# Side chain choices for a minibinder against molybdopterin-guanine dinucleotide biosynthesis protein B

The site on Fusobacterium molybdopterin-guanine dinucleotide biosynthesis protein B poses a mixed chemical problem. Nonpolar side chains lie among acidic residues and exposed backbone, so a binder has to cover greasy surface while offering partners to the polar groups it shields from water. Every structure and binding outcome described here is computed rather than measured.

Target sequence: MGAIKPFILQICGYKNTGKTTFLNKLVKFFTAHNFKVGTIKHDGHDFETTNYLEDNFQHFNSGAKKSIVFSKNKWLLVEKDNKSLEDMIEIMSDMDIVIIEGCKNSTLPKIELLRKGVSETPVSNPLNRIGVYSDFDYLGEKCFKKDSDEVFNYLLNLLK

Starting design, a helical minibinder of 85 residues: HNYKERLRRRLRNKERLFKLKFEELGIPDTEEYEEQLREAWEAVEASDVDEGAGAEAEFRRLQRLADEYEERVLARLEEAMEEKR

Predicted starting complex, target first:
């Protein structure tokens, strides 16, 4: 089989297990190793637009179906449409790795975050799980400790 | 429509995951699964799934080949997990 991009990695876990922090660490690590990294977040609640800086969100909130703001180095599109996760991945087809936060019903390869006192037993399908990422020792499957760099090197070798 | 690219991506990502699970569970003889994957991959490569009328039906046919590969591996992985109990 030829080289096929992107590699898709899902991050899952209960609220307050550190998903965003871990995802940001993954982005920094892979970017430092010259990978093109895309990210997708599935928000089960409609996301807020109040923190956006440009008038285009006023246009959007007033009924525009698509609205763009752009500058020299970056741009943003917001669109009223019912898109699938596969559609979002397609937009990122030129990336080396795409990291997904959420979409708990997906069968994509995933790492599940655990945290002592919050979530101590994984709930995702173990057959779709690469391993757990945890601040405590979890027995019974591959466990990446939060105080170790093992998870980053493990994923790097998987991409090779 | 990038049906062929979607199928390639699906097969590659599943191959990577299943190799990890085979190693984790100590499953030694994986050649039959590698052959089934190769057959599915070759069917995808030989297809004209992104062309003309009937593309959706061809896509579903190729998806069923991927489904069969995945189901067969998952059945073996589940068997191995039960053996460890």
């Amino acid at each position: 089989m030829g080289a096929i991009k992107p590699f898709i990695l899902q991050i899952c876990g209960y609220k307050n297990t550190g998903k965003t922090t871990f995802l940001n660490k993954l982005v920094k690590f892979f970017t430092a190793h010259n990978f093109k990294v895309g990210t997708i977040k599935h928000d089960g609640h409609d996301f807020e637009t109040t923190n956006y800086l440009e008038d285009n969100f006023q246009h959007f909130n007033s009924g525009a179906k698509k609205s763009i703001v752009f500058s020299k180095n970056k741009w943003l599109l917001v669109e009223k449409d019912n898109k699938s996760l596969e559609d979002m991945i397609e937009i990122m087809s030129d990336m080396d790795i795409v990291i997904i936060e959420g979409c708990k019903n997906s069968t994509l390869p995933k790492i599940e975050l655990l945290r002592k006192g919050v979530s101590e037993t994984p709930v995702s399908n173990p057959l779709n799980r690469i391993g757990v990422y945890s601040d405590f020792d979890y027995l019974g499957e591959k466990c990446f400790k939060k105080d170790s760099d093992e998870v980053f090197n493990y994923l790097l070798n998987l991409l090779k | 429509h990038n049906y062929k690219e979607r199928l390639r991506r699906r097969l590659r990502n599943k191959e990577r995951l299943f190799k990890l699970k085979f190693e984790e569970l100590g499953i030694p003889d994986t050649e039959e699964y590698e052959e089934q994957l190769r057959e599915a991959w070759e069917a995808v490569e030989a297809s004209d799934v992104d062309e003309g009328a009937g593309a959706e039906a061809e896509f579903r046919r190729l998806q069923r080949l991927a489904d069969e590969y995945e189901e067969r591996v998952l059945a073996r992985l589940e068997e191995a997990m039960e053996e460890k109990r």

Each candidate is made by mutating the running best, which is initially the starting design.

1. The first candidate changes leucine 74 to tyrosine in binder helix 3, where the leucine rests against target Leu127. The modelled interaction gets much stronger, and this becomes the running best. Tyr74 keeps that contact and also lies against target Asn128, forming a hydrogen bond with it. Tyrosine probably suits this spot because its ring covers the nonpolar residue while its hydroxyl can reach the polar neighbor.

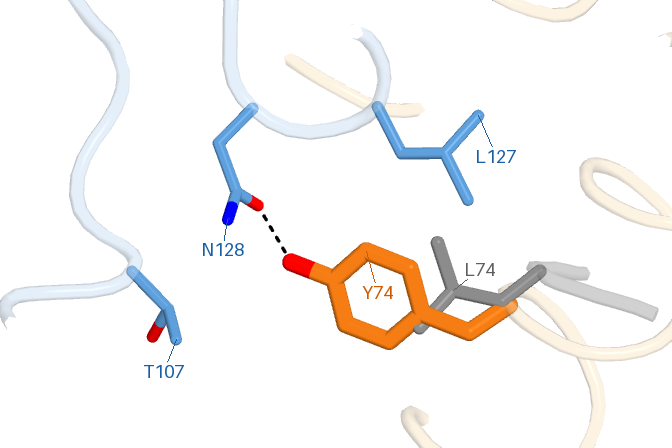
Leucine 74 (gray) to tyrosine (orange), with target Thr107, Leu127 and Asn128 in blue. Throughout, dashed lines are the polar contacts of just the one model drawn; the description keeps to bonds found in a majority of the models.

2. In helix 1, the mutation is lysine 21 to tryptophan. The lysine touches target Leu127 and hydrogen-bonds to the backbone of target Pro126 and Arg129. The calculation strongly disfavors the candidate, so Lys21 stays. No reliable binding arrangement emerges, leaving no new contacts to inspect. A bulky, rigid ring may be unable to follow the slender lysine toward those backbone groups.

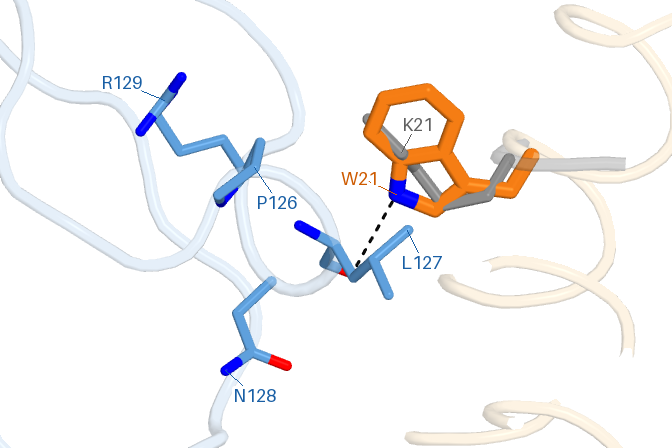
Lysine 21 to tryptophan, beside target Pro126, Leu127, Asn128 and Arg129.

3. Changing tyrosine 74 to glutamate replaces the ring that meets target Leu127 and Asn128. The result is a poorer predicted binder, and Tyr74 is kept. Glu74 still touches Leu127 but no longer engages Asn128, and several helix 1 contacts shift. Leucine and glutamate both miss Asn128, which suggests that this position needs tyrosine's reach as well as a polar tip.

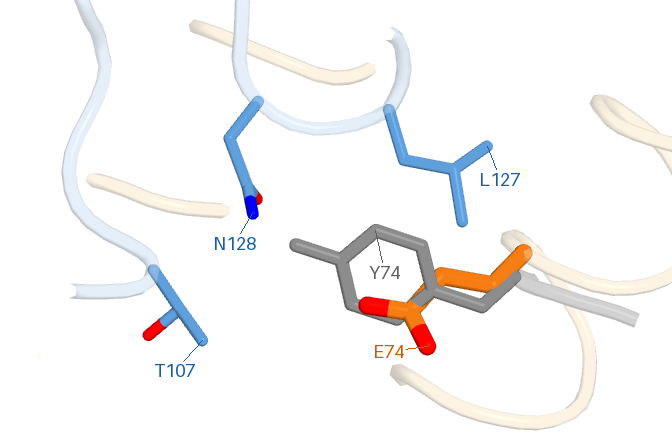
Tyrosine 74 to glutamate, near target Thr107, Leu127 and Asn128.

4. This candidate lengthens asparagine 13 to glutamine in helix 1. The asparagine sits against target Ile8 and hydrogen-bonds to its backbone. The modelled interaction is essentially unchanged, and Asn13 remains. Gln13 preserves those contacts and adds a hydrogen bond to the backbone of target Pro6, while binder Arg8 loses touch with target Ile4. Either amide appears to serve, with gain and loss perhaps cancelling.

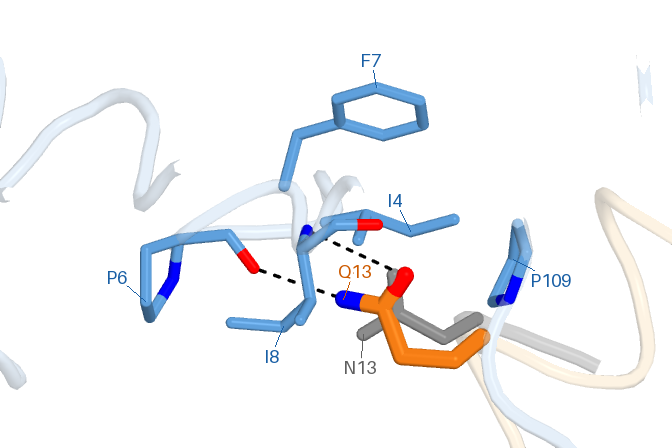
Asparagine 13 to glutamine, with target Ile4, Pro6, Phe7 and Ile8.

5. Two helix 1 mutations come together: lysine 14 to histidine and leucine 20 to tyrosine. The lysine lies against target Thr107, hydrogen-bonding to its backbone and side chain, and the leucine meets target Ile130 and Leu158. The modelled interface deteriorates sharply, and neither mutation is kept. The binder cannot be placed with confidence. Histidine may be too short to reach Thr107, or tyrosine may crowd the nonpolar patch, but their effects cannot be separated.

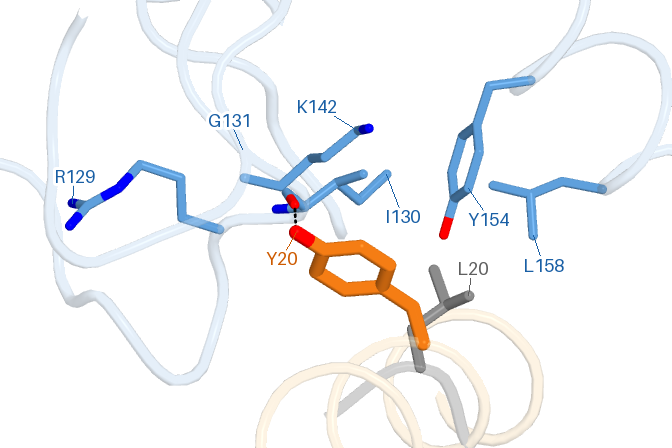
Leucine 20 to tyrosine, among target residues including Ile130, Tyr154 and Leu158.

6. The next pair is arginine 12 to serine and glutamate 24 to glutamine, both in helix 1. The arginine leans on target Ile4, while the glutamate only grazes target Glu141. This candidate is a better predicted binder and becomes the running best. Ser12 still touches Ile4 and now hydrogen-bonds to its backbone, and Gln24 bonds to the backbone of target Ile130. Elsewhere, binder Glu15 picks up target Met1, and binder Leu77 leaves target Leu127. The new backbone bonds plausibly explain the gain, though neither mutation can be credited alone.

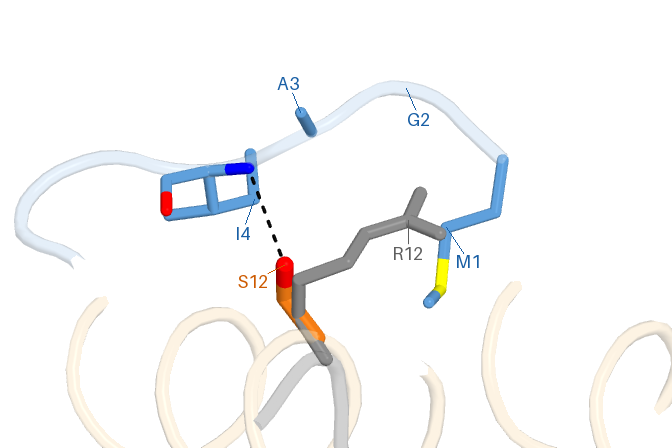
Arginine 12 to serine, alongside target Met1, Gly2, Ala3 and Ile4.

7. In helix 2, tryptophan 41 to isoleucine shrinks a side chain that covers target Met1 and Ile4. Predicted binding stays about level, and the running best retains Trp41. Ile41 reaches only Met1, which binder Leu37 no longer touches, while binder Arg16 gains a hydrogen bond to the backbone of target Leu159. A smaller nonpolar residue seems adequate, possibly helped by that added bond.

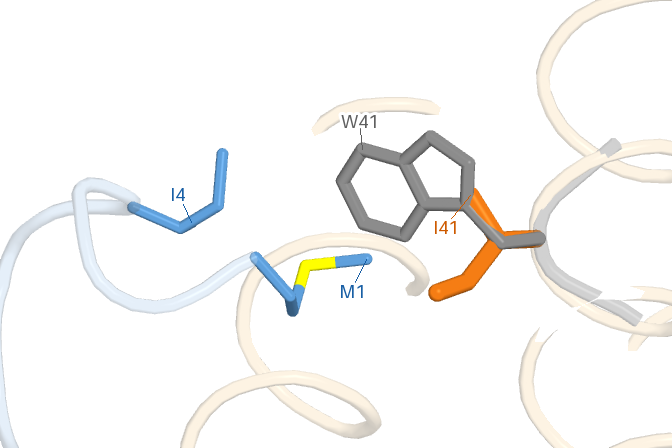
Tryptophan 41 to isoleucine, with target Met1 and Ile4.

8. Mutating glutamate 78 to arginine reverses a charge in helix 3, at a residue that just brushes target Leu127. The calculation shows no clear preference, so Glu78 stays. Arg78 settles against Leu127, but the fuller contact brings no evident benefit. Charge probably matters little here because neither residue forms a salt bridge with the target.

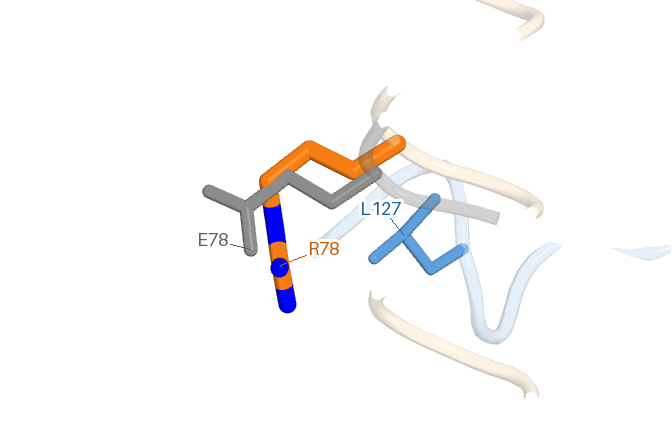
Glutamate 78 to arginine, next to target Leu127.

9. Back in helix 1, lysine 14 to leucine replaces the residue that hydrogen-bonds to the backbone and side chain of target Thr107. The modelled interaction gets weaker, and Lys14 is retained. Leu14 makes no lasting contact with the target. Among other shifts, binder Asn13 loses its bond to the backbone of target Pro6, and binder Arg6 trades a salt bridge with target Glu90 for one with Glu86. The likely cause is that leucine lacks both lysine's length and its hydrogen-bonding tip.

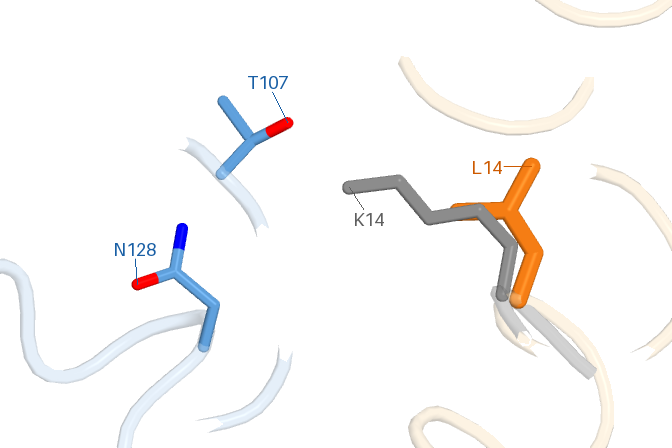
Lysine 14 to leucine, near target Thr107 and Asn128.

10. This candidate changes glutamate 15 to methionine, at a helix 1 position that touches target Met1. The modelled interface is about as good as before, and the mutation is not carried forward. Met15 makes the same contact, while binder Leu37 parts from target Met1 and binder Lys21 from target Leu127. A greasier side chain apparently adds little when it finds no new partner.

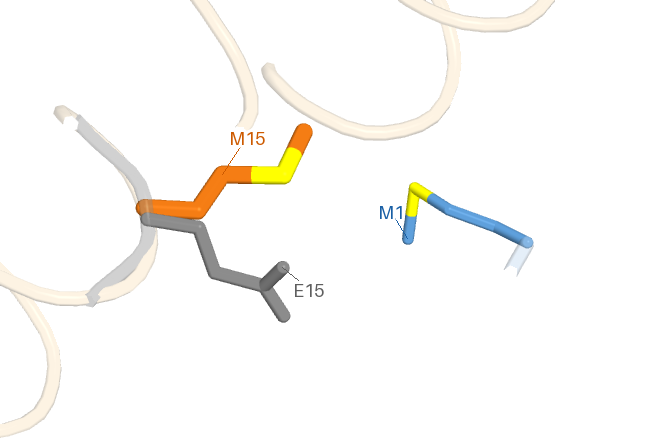
Glutamate 15 to methionine, beside target Met1.

11. Leucine 17 to phenylalanine enlarges a helix 1 residue that sits against target Pro109 and Asn128. The modelled interface improves, making this the running best. Phe17 keeps those neighbors and extends to target Leu127, Arg129 and Ile130, and binder Glu78 also comes to rest on Leu127. In exchange, binder Asn13 stops leaning on target Ile8, binder Lys14 loses its bond to the side chain of target Thr107, and binder Lys21 loses its bond to the backbone of target Pro126. The ring's broader coverage probably outweighs these losses.

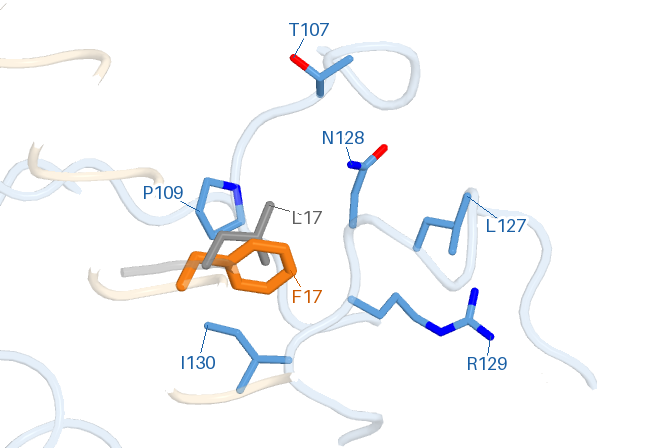
Leucine 17 to phenylalanine, with target Pro109, Leu127, Asn128, Arg129 and Ile130.

12. Near the start of helix 1, arginine 6 to histidine is combined with arginine 9 to proline. Arg6 forms salt bridges with target Glu86 and Glu90, while Arg9 pairs with Glu86 and lies along target Ile4, Pro6 and Ile89. The candidate is a far poorer predicted binder, so both arginines stay. His6 merely touches Glu86, and Pro9 contacts target Ile4, Lys5 and Pro6, with neither forming a salt bridge. Lost charge pairing is a likely cause, and proline may also distort the helix, but each mutation's share is unknown.

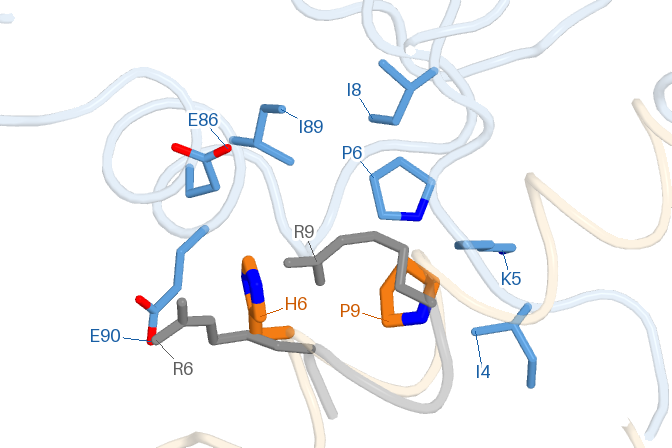
Arginine 6 to histidine and arginine 9 to proline, with target Ile4, Pro6, Glu86, Ile89 and Glu90.

13. Lysine 14 to leucine is now tested with Phe17 present, where the lysine hydrogen-bonds only to the backbone of target Thr107. The mutation is heavily disfavored by the calculation, and the running best stands. Leu14 again finds no stable partner. Binder Arg9 gains a salt bridge to target Glu90 but leaves target Ile89, and binder Arg6 no longer nestles against target Glu86. The lysine's backbone bond thus appears valuable even alone, although the contacts do not clearly explain why the penalty is larger this time.

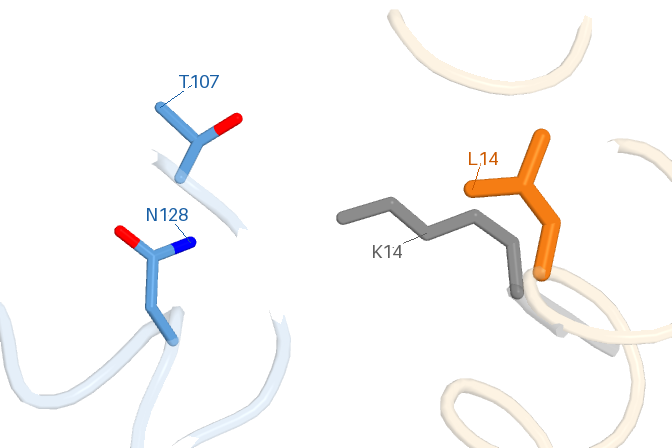
Lysine 14 to leucine, shown with target Thr107 and Asn128.

14. Histidine 1 to arginine and aspartate 29 to glutamate alter binder loop residues that have no persistent contact with the target. The modelled interaction holds about steady, and neither mutation is adopted. The new side chains also stay out of the interface, which probably explains the indifference.

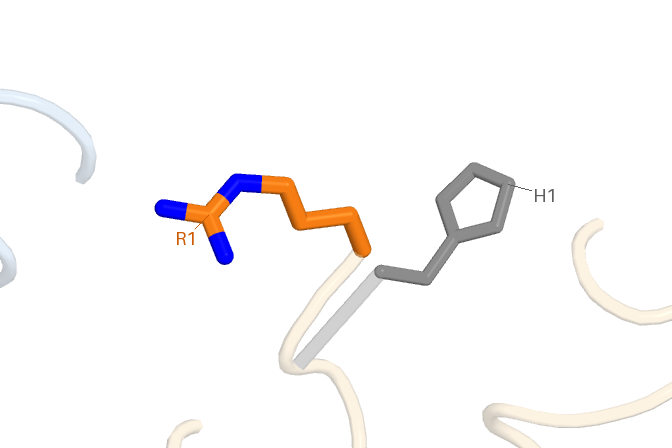
Histidine 1 to arginine, with no target residue near enough to be drawn.

15. Tryptophan 41 to arginine puts a charge at the helix 2 position that covers target Met1 and Ile4. The modelled interaction weakens, and Trp41 is kept. Arg41 makes no sustained contact with the target. Since isoleucine is tolerated here, nonpolar character seems to matter more than size.

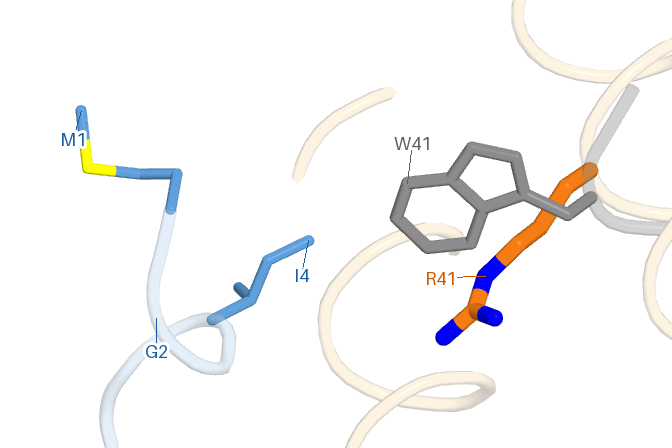
Tryptophan 41 to arginine, near target Met1, Gly2 and Ile4.

The best design overall is candidate 11, a far better predicted binder than the start, with a confidently modelled interface. It carries arginine 12 to serine, leucine 17 to phenylalanine, glutamate 24 to glutamine and leucine 74 to tyrosine.

Final sequence: HNYKERLRRRLSNKERFFKLKFEQLGIPDTEEYEEQLREAWEAVEASDVDEGAGAEAEFRRLQRLADEYEERVYARLEEAMEEKR

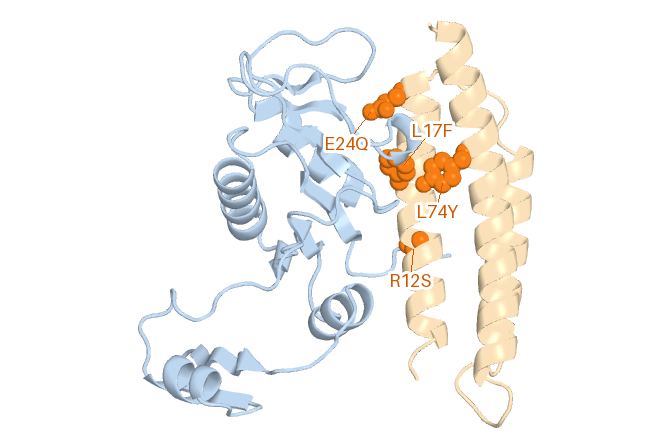
The final complex, with the target in pale blue, the binder in pale orange and the side chains that differ from the start as orange spheres.

Against this target, the predictions favor an interface carried by binder helix 1, with support from helices 2 and 3. They reward aromatic rings around target Leu127 and Asn128: phenylalanine at binder position 17 for broad coverage, and tyrosine at 74 for contact combined with a hydrogen bond. Position 41 does best with a nonpolar side chain facing the target's N-terminus.

The favored design also meets the target's exposed backbone with polar side chains: lysines at binder positions 14 and 21, an amide at 13, and Ser12 and Gln24, which are tested only together. It keeps binder Arg6 and Arg9 opposite target Glu86 and Glu90, and binder Leu20 on the patch around target Ile130 and Leu158, though this evidence also comes from paired mutations.

The predictions argue against leucine at binder position 14, tryptophan at 21, arginine at 41, glutamate at 74, and replacing the arginines at 6 and 9 with histidine and proline. They are largely indifferent to the mutations tried at 1, 15, 29 and 78.